User: The target is an Immunity protein 30 domain-containing protein from Clostridiaceae, and the starting design is a 68-residue minibinder.

Target sequence: MDYSLNSIEQCLQIMDKMKLMCNEDDDIEIFDEALYKVRTEADMSAIERLCNILDDKTEGPCSAMEDILNTIFYISEKYKQLEQGIYIFLSNSYKMIKYAVDWYEMFHRMVLWTPNLYEYYISAIKRLDKQNLEILLHTLHNIKKEDIEKDNGKNFFEEKVDFIIKSIK

Starting design: PEEEVEEIRDFLERVIKGEILFNFAQVRKFVEQAKENPELLEVMKEYAEESGDIFIQILYLYVLYKLR

The predicted pose of the binder on its target:
Amino acid sequence: MDYSLNSIEQCLQIMDKMKLMCNEDDDIEIFDEALYKVRTEADMSAIERLCNILDDKTEGPCSAMEDILNTIFYISEKYKQLEQGIYIFLSNSYKMIKYAVDWYEMFHRMVLWTPNLYEYYISAIKRLDKQNLEILLHTLHNIKKEDIEKDNGKNFFEEKVDFIIKSIK
Amino acid sequence: PEEEVEEIRDFLERVIKGEILFNFAQVRKFVEQAKENPELLEVMKEYAEESGDIFIQILYLYVLYKLR
Repeated sequence: MDYSLNSIEQCLQIMDKMKLMCNEDDDIEIFDEALYKVRTEADMSAIERLCNILDDKTEGPCSAMEDILNTIFYISEKYKQLEQGIYIFLSNSYKMIKYAVDWYEMFHRMVLWTPNLYEYYISAIKRLDKQNLEILLHTLHNIKKEDIEKDNGKNFFEEKVDFIIKSIK
Repeated sequence: PEEEVEEIRDFLERVIKGEILFNFAQVRKFVEQAKENPELLEVMKEYAEESGDIFIQILYLYVLYKLR
């Protein structure tokens, strides 16, 4: 199957088509090439489209989905709009919990372990509607609970979650 | 061990200079190397703490998370 990667729209469409890596014509190298072009050339409008491509059912390498999450940060930083990029992602919480709950949670973990993002994250959270805020708070609670249960006395996320919760109140 | 340290320093310098964009396939390689070479983790920590680059911070703390 021949693919054109000449436009950002074509790249996003190819990524969406191939995201599950379970069909005959799905190709991780084409997916990664399309994502590289999106990362380097797309504007902030791509962020919502990237939220739609995340998928828990992918049979491809986890690194492909992790690279989508990192691309959201990269586009946002490129345009000096980290708060807005995070806000766009979080405003799609209600959709992602239906098909990409694992990658939605990973986004929060990536922010929690990156202190330089905290001010943007907190500011974006304060802008959320009630529905998306409730989903976010439930996710942070689950991260904290999982951290306590799985980490032999290492509270990797507990203090970070507590700090964020305190800061948004 | 020394070769891996030189490789990661070169990689991190190129990321800081904007010459390359890191991807998680390569970061996962660094996780595996760091299991047997703790000096790699110290180098990543050095760059994460001194550069102020959020992507270097994401990289270092992802590696820490995976090694825990």

How does the binder sit on it?

Advisor: The structures and binding outcomes here all come from computation, not from measurement. The binder's Leu21 and Phe22, in a loop, lie near target Arg39, Asn70 and Tyr74. Its second helix sets Phe24 and Arg28 beside target Glu66. Its fourth helix runs across a largely hydrophobic, mostly helical surface that includes target Phe73, Trp113 and Phe156.

User: Binder Tyr62, in the fourth helix, hydrogen-bonds to target Glu66 and rests against it and Trp113. Is the Y62F mutant a weaker or stronger partner for the target?

Advisor: Much stronger, the prediction says, so it becomes the best design so far. Phe62 keeps the packing without the hydrogen bond, and binder Ile54 and Phe55 gain contact with target Asn116 and Asn70, respectively. The hydroxyl may have cost more to bury than its bond repaid.

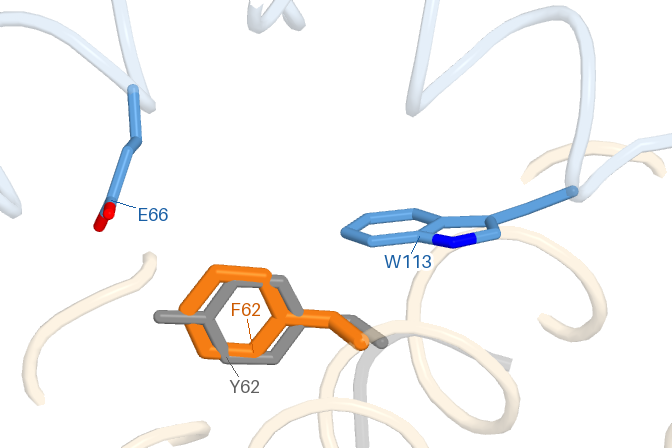
Y62F beside target Glu66 and Trp113, with the old side chain gray, the new one orange and target residues blue. Throughout, dashed lines are the polar contacts of just the one model drawn; the text goes by what most predictions agree on, which may be fewer bonds.

User: Binder Phe22 leans on target Asn70, and its backbone hydrogen-bonds to Arg39. Suppose someone added F22Y to that design. Would that be an upgrade?

Advisor: No, a large predicted downgrade, so Phe22 stays. Tyr22 hydrogen-bonds to target Asn70 but loses the bond to Arg39, and binder Leu64 leaves target Phe156. Accommodating the hydroxyl may shift the whole binder.

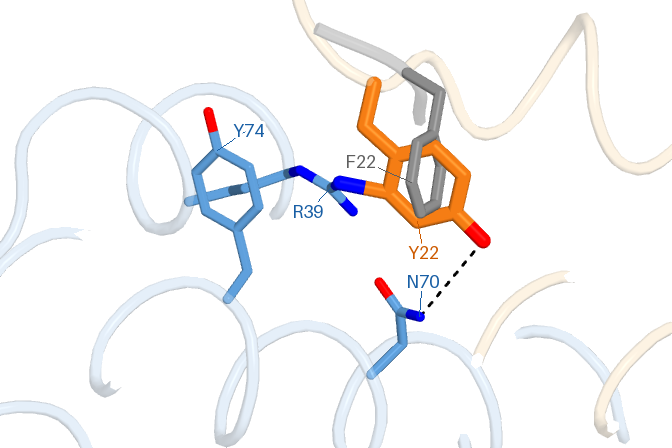
F22Y near target Arg39, Asn70 and Tyr74, with the old binder laid onto the new pose.

User: Binder Ala25 grazes target Ser63. Ile54 contacts target Leu82, Thr114, Asn116 and Leu117, Ile58 meets Phe73 and Thr114, and Leu64 meets Phe156. Do A25F, I54A, I58M and L64I together make a weaker binder?

Advisor: Yes, far weaker in the model, which cannot place this mutant reliably. Trimming Ile54 could leave a hydrophobic gap, but no single mutation can be blamed.

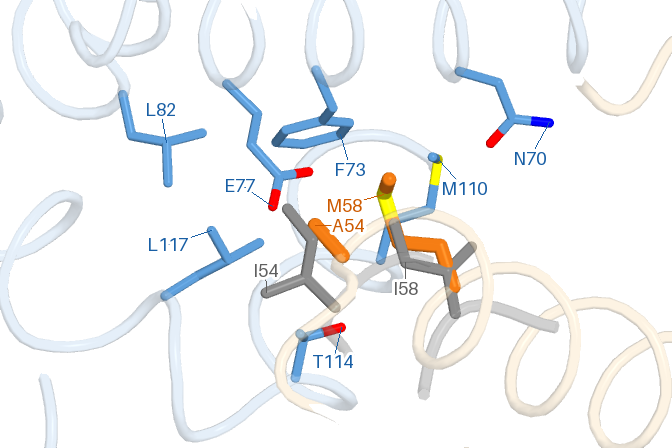
I58M and I54A, with target residues including Phe73, Leu82, Thr114 and Leu117.

User: Back to binder Phe22, against target Asn70. Rate F22L as a modification.

Advisor: Very harmful, by prediction. Leu22 keeps the backbone bond to target Arg39 but no longer packs on Asn70. With the loop as it stands, the flat ring seems to provide support that leucine does not.

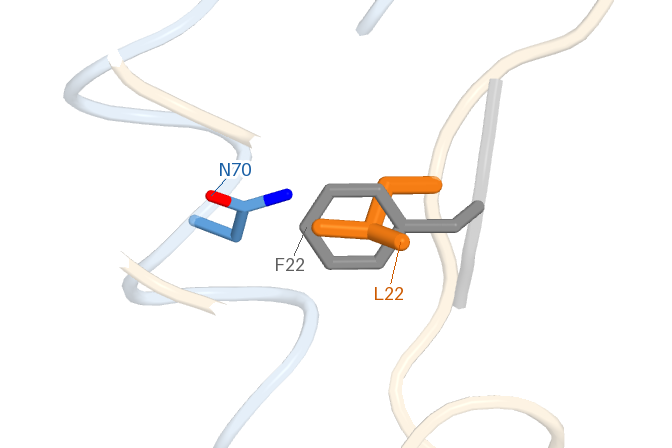
F22L beside target Asn70.

User: The binder's last residue, Arg68, lies against target Phe156 and the like-charged Lys150. How would you characterise the impact of R68D on the bound state?

Advisor: The modelled bound state is strongly destabilised. Asp68 only brushes target Lys154. A negative charge looks attractive near lysines, but the short side chain gives up the packing on Phe156, which probably matters more.

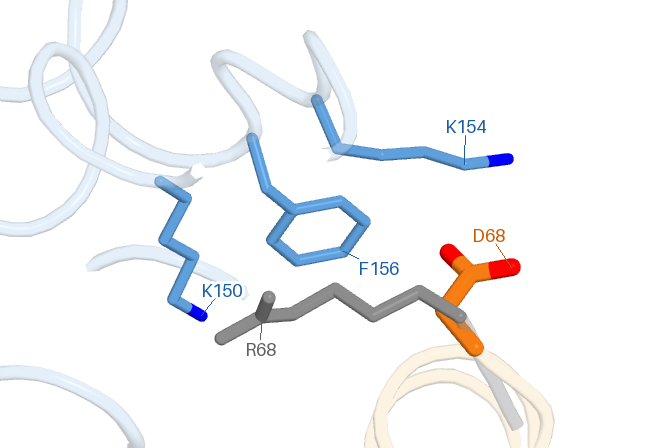
R68D with target Lys150, Lys154 and Phe156.

User: Binder Phe24 nestles among target Ser63, Glu66, Asp67, Asn70 and Met110, with a backbone hydrogen bond to Asp67. Is the F24L mutant a weaker or stronger partner?

Advisor: Far weaker, it appears, with no dependable bound arrangement predicted. Leucine is still hydrophobic, so the ring's size and shape are probably what this site needs.

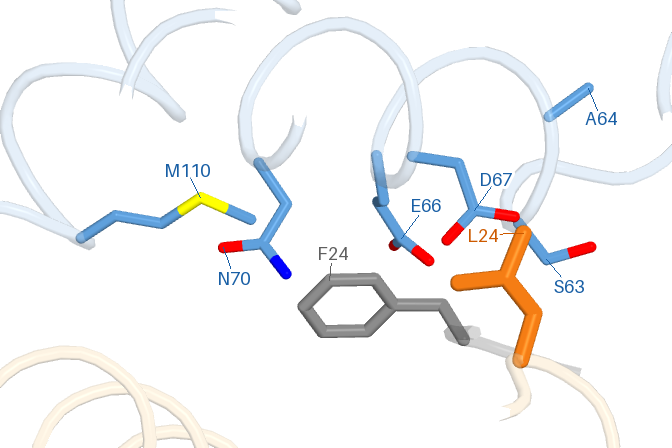
F24L laid onto the earlier design's pose, near target Ser63, Glu66, Asp67, Asn70 and Met110.

User: Next door, binder Ala25 only just reaches target Ser63. Would swapping in A25S be an upgrade?

Advisor: No, a computed downgrade. Ser25 makes the same faint contact, so the interface doesn't explain the loss. Serine's lower preference for helices may contribute.

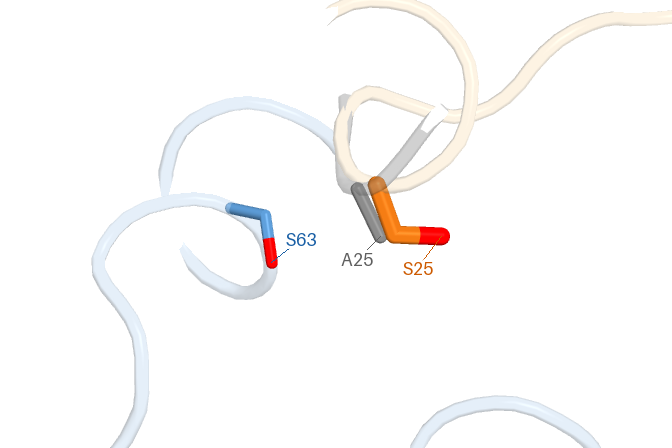
A25S beside target Ser63.

User: Binder Leu21 rests on target Arg39 and Tyr74. Can you tell me whether L21E weakens binding?

Advisor: Yes, it is predicted to weaken it greatly, and the mutant has no well-defined placement. Glutamate could in principle pair with the arginine, but this spot seems to want nonpolar cover for the tyrosine ring and the arginine's stem.

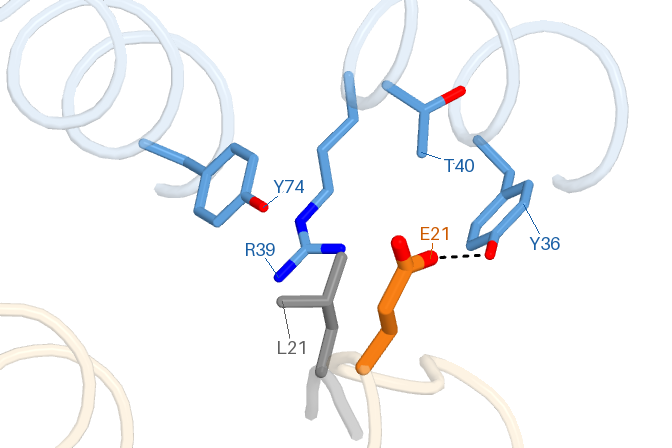
L21E with target Tyr36, Arg39, Thr40 and Tyr74.

User: Binder Gln57, in the fourth helix, touches target Thr114 and Asn116. How do you rate Q57K?

Advisor: Very harmful, most likely, as the model finds no convincing way to dock it. A positive charge may be hard to accommodate against these uncharged residues. The best design so far still carries only Y62F.

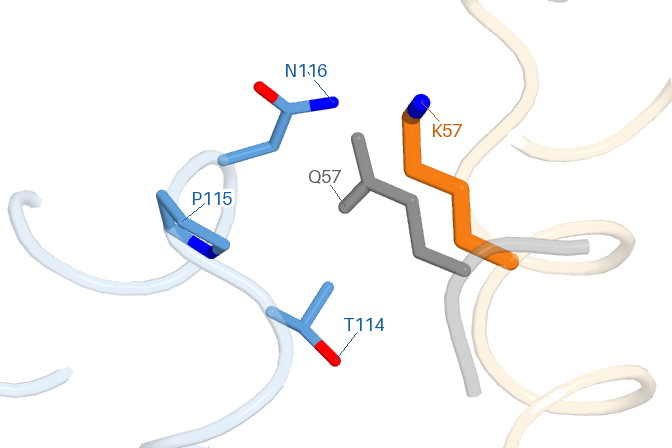
Q57K with target Thr114, Pro115 and Asn116.

User: One helical turn along, binder Leu61 sits against target Trp113. What does L61Y do to the bound state?

Advisor: It is predicted to stabilise it, and the mutation is carried forward. Tyr61 has the same partner, and an aromatic ring plausibly covers the broad tryptophan better than leucine does.

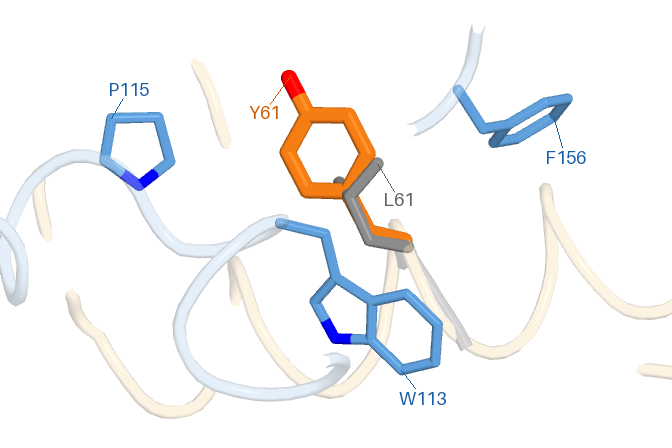
L61Y with target Trp113, Pro115 and Phe156.

User: In that design, binder Gln57 contacts target Thr114 and Asn116 and hydrogen-bonds to the Asn116 backbone. Is the Q57M mutant a weaker or stronger partner?

Advisor: Stronger, according to the model, making it the best design so far. Met57 only skims target Trp113 and Thr114. Binder Ile58 trades target Thr114 for Met110, and binder Tyr65 picks up target Arg109, while binder Ile54 loses target Leu82 and Asn116. The contacts give no clear explanation, though a flexible nonpolar residue may let the helix settle better.

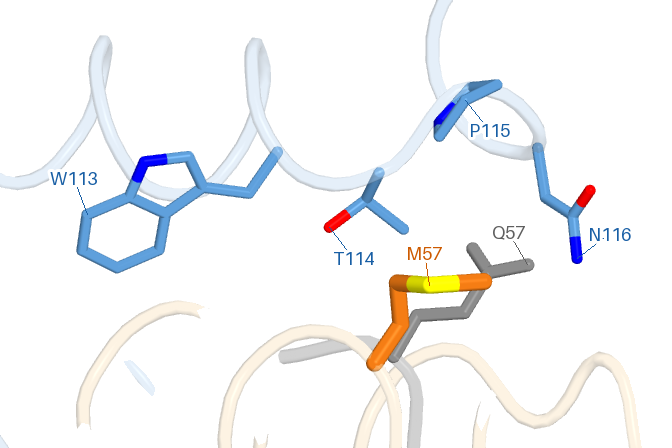
Q57M with target Trp113, Thr114, Pro115 and Asn116.

User: Binder Arg28 forms a salt bridge with target Glu66. Suppose R28H went in. Would binding improve?

Advisor: No, the prediction is more of a wash, so Arg28 stays. His28 hydrogen-bonds to target Glu66 and packs against it and Ser63, which may make up for the salt bridge. Elsewhere, binder Phe62 gains target Met106 and binder Phe22 loses target Asn70.

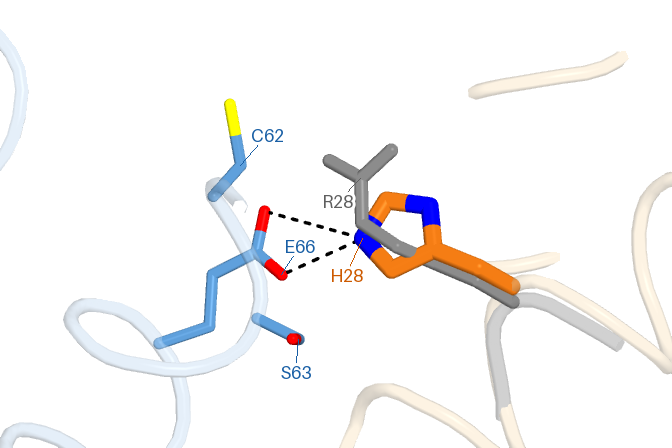
R28H with target Cys62, Ser63 and Glu66.

User: Returning to binder Leu21, on target Arg39 and Tyr74, I wonder whether L21F makes a weaker binder.

Advisor: Not weaker, just equivalent in the model, and it is not adopted here. Phe21 also reaches target Tyr36 and Thr40, but binder Phe22 loses its backbone bond to target Arg39. The two effects may cancel.

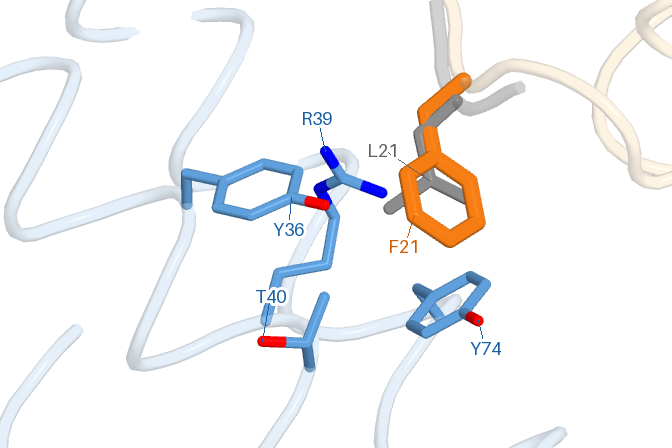
L21F with target Tyr36, Arg39, Thr40 and Tyr74.

User: Besides that Leu21 contact, binder Phe55 covers target Asn70, Phe73 and Tyr74, Met57 skims Trp113 and Thr114, and Phe62 meets Glu66 and Trp113. Rate L21A, F55L, M57L and F62M together.

Advisor: Very harmful, the calculation suggests. Ala21 stays near its old partners and Leu57 meets target Asn116, but Leu55 loses target Asn70 and Phe73, and Met62 swaps target Trp113 for Met110. Binder Lys66 replaces Arg28 in pairing with target Glu66. Removing two rings may loosen the core, though their effects can't be separated from the rest.

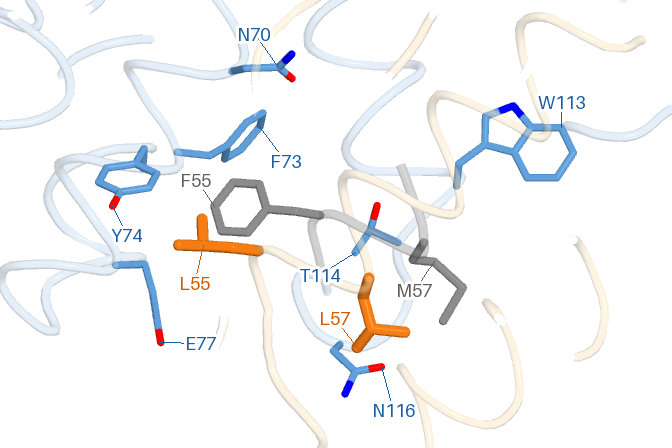
F55L and M57L, with target residues including Phe73, Tyr74, Trp113 and Asn116.

User: In the binder's loop, Leu21 rests on target Arg39 and Tyr74, Phe22 contacts Arg39 and Asn70, and Asn23 grazes Asp67. Binder Tyr65 hydrogen-bonds to target Arg109 and Glu146 and packs on Arg109, Trp113, Phe156 and Phe157. How do L21F, F22L, N23E and Y65W together affect the bound state?

Advisor: The computed bound state is stabilised, and all four are carried forward. Phe21 adds target Tyr36, Leu22's backbone bonds to target Tyr74, and Glu23 forms a salt bridge with target Arg39. Trp65 gives up the hydrogen bonds but extends the packing to target Met106. Alone, L21F looks neutral and F22L very harmful, so the new neighbours may change what the loop needs. No one mutation can be credited.

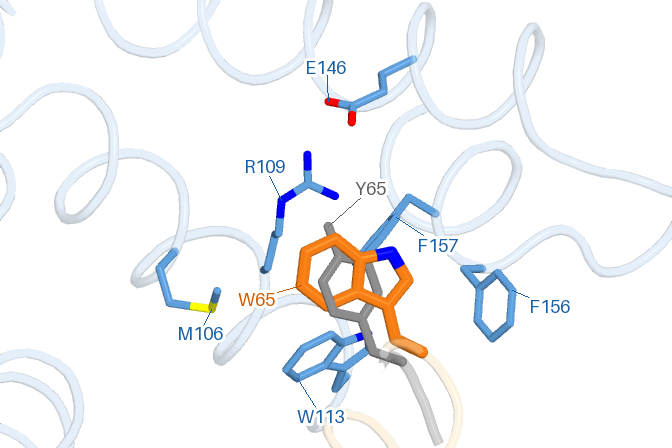
Y65W with target Met106, Arg109, Trp113, Glu146, Phe156 and Phe157.

User: Binder Phe24 now packs on target Ser63, Glu66, Asn70 and Met110, keeping its backbone bond to Asp67. Is the F24E mutant a weaker or stronger partner?

Advisor: Much weaker, by prediction, with no trustworthy bound structure. Glutamate removes the ring and would bring a negative charge next to target Glu66 and Asp67. As with leucine, the missing aromatic bulk is a likely cause.

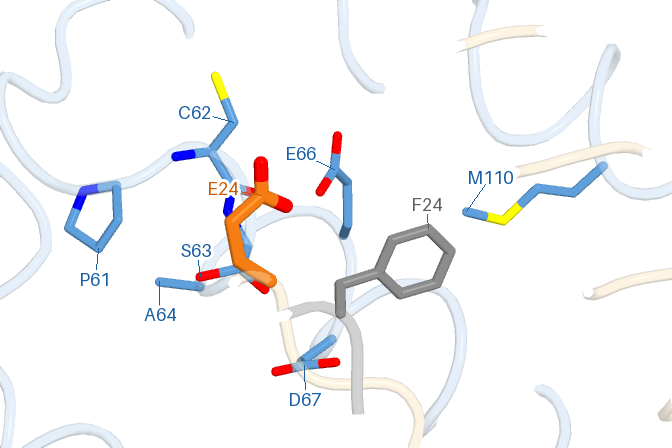
F24E laid onto the earlier design's pose, near target Ser63, Glu66, Asp67 and Met110.

User: Binder Arg68 lies on target Phe156. Would R68Y be an upgrade?

Advisor: No, it is modelled as about even, and Arg68 remains. Tyr68 keeps target Phe156 and adds Lys154. Set beside the aspartate mutant, this suggests that reaching Phe156 counts for more than a positive charge.

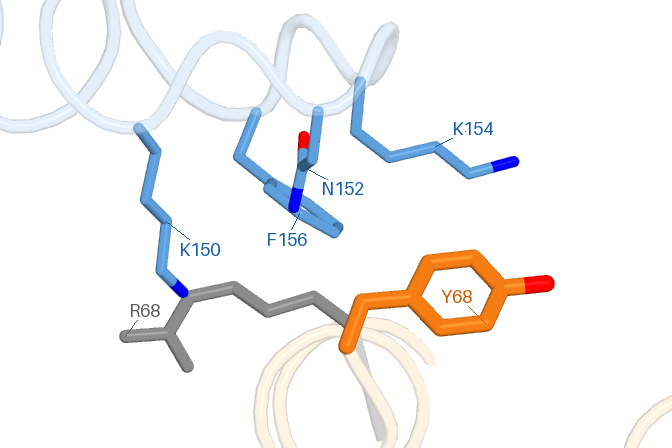
R68Y with target Lys150, Asn152, Lys154 and Phe156.

User: Binder Arg28 pairs with target Glu66, Phe55 covers target Asn70, Phe73 and Tyr74, and binder Tyr61 and Phe62 flank target Trp113. Do R28A, F55Y, Y61F and F62L together weaken binding?

Advisor: Yes, severely, in the prediction. Tyr55 adds hydrogen bonds to target Glu77 and the Phe73 backbone, and Phe61 spreads over more of the target. But Ala28 has no lasting contact, Leu62 leaves target Trp113, and binder Phe24 loses target Ser63 and Met110. Those losses may outweigh the gains, though the cause isn't isolated.

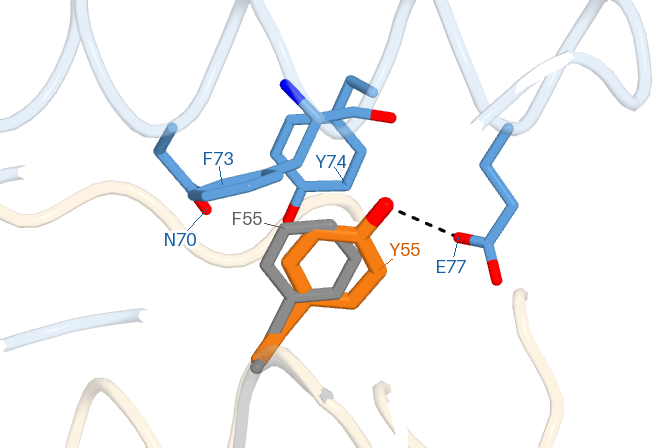
F55Y with target Asn70, Phe73, Tyr74 and Glu77.

User: Binder Phe21 sits on target Tyr36, Arg39 and Tyr74, and Leu22's backbone bonds to Tyr74. Binder Ile54 meets target Thr114 and Leu117, and Ile58 meets Phe73 and Met110. Rate F21N, L22W, I54W and I58Q as a set.

Advisor: Very harmful, most likely, since no credible complex is predicted. Polar residues replace hydrophobic ones at binder positions 21 and 58, and the tryptophans may crowd their sites. Any of these could be responsible.

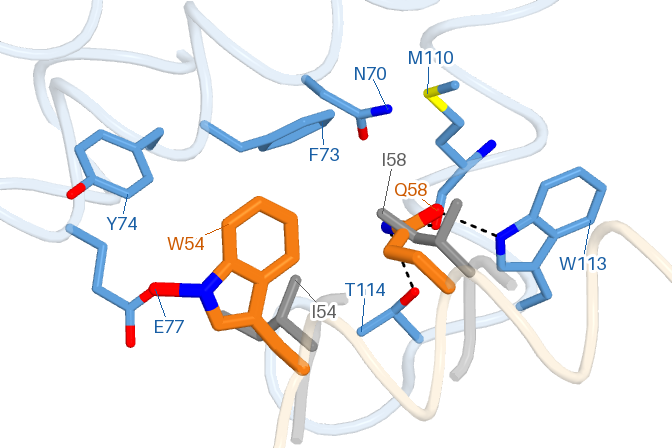
I54W and I58Q, with target residues including Phe73, Tyr74, Met110 and Thr114.

User: Which design is best overall?

Advisor: The one carrying L21F, F22L, N23E, Q57M, L61Y, Y62F and Y65W. It is predicted to bind far better than the starting design, with a confidently modelled interface.

Final design: PEEEVEEIRDFLERVIKGEIFLEFAQVRKFVEQAKENPELLEVMKEYAEESGDIFIMILYYFVLWKLR

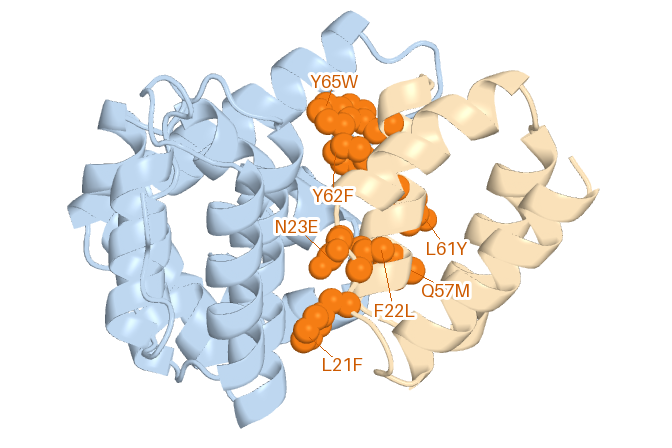
The whole final complex, with the target pale blue, the binder pale orange and side chains that differ from the start as orange spheres.

User: What does this target want from a binder?

Advisor: The predictions favor a hydrophobic fourth helix with aromatic residues around target Trp113: tyrosine at binder position 61, phenylalanine at 62 and, as part of a combined change, tryptophan at 65. Uncharged methionine suits 57. Ile54, Phe55 and Ile58 cover the patch around target Phe73 and Thr114, though they are changed only in groups.

They also favor phenylalanine at binder position 24, leucine or phenylalanine at 21, a partner for target Glu66 at 28, and a side chain at 68 large enough to reach target Phe156. Leucine at 22 works only in the combination that also lets Glu23 pair with target Arg39.

They disfavor charges at binder positions 21, 24 and 57, leucine at 24, aspartate at 68, and added hydroxyls at 22, 25 and 62. Across these mutants, well-fitted nonpolar packing generally looks more valuable than an extra hydrogen bond.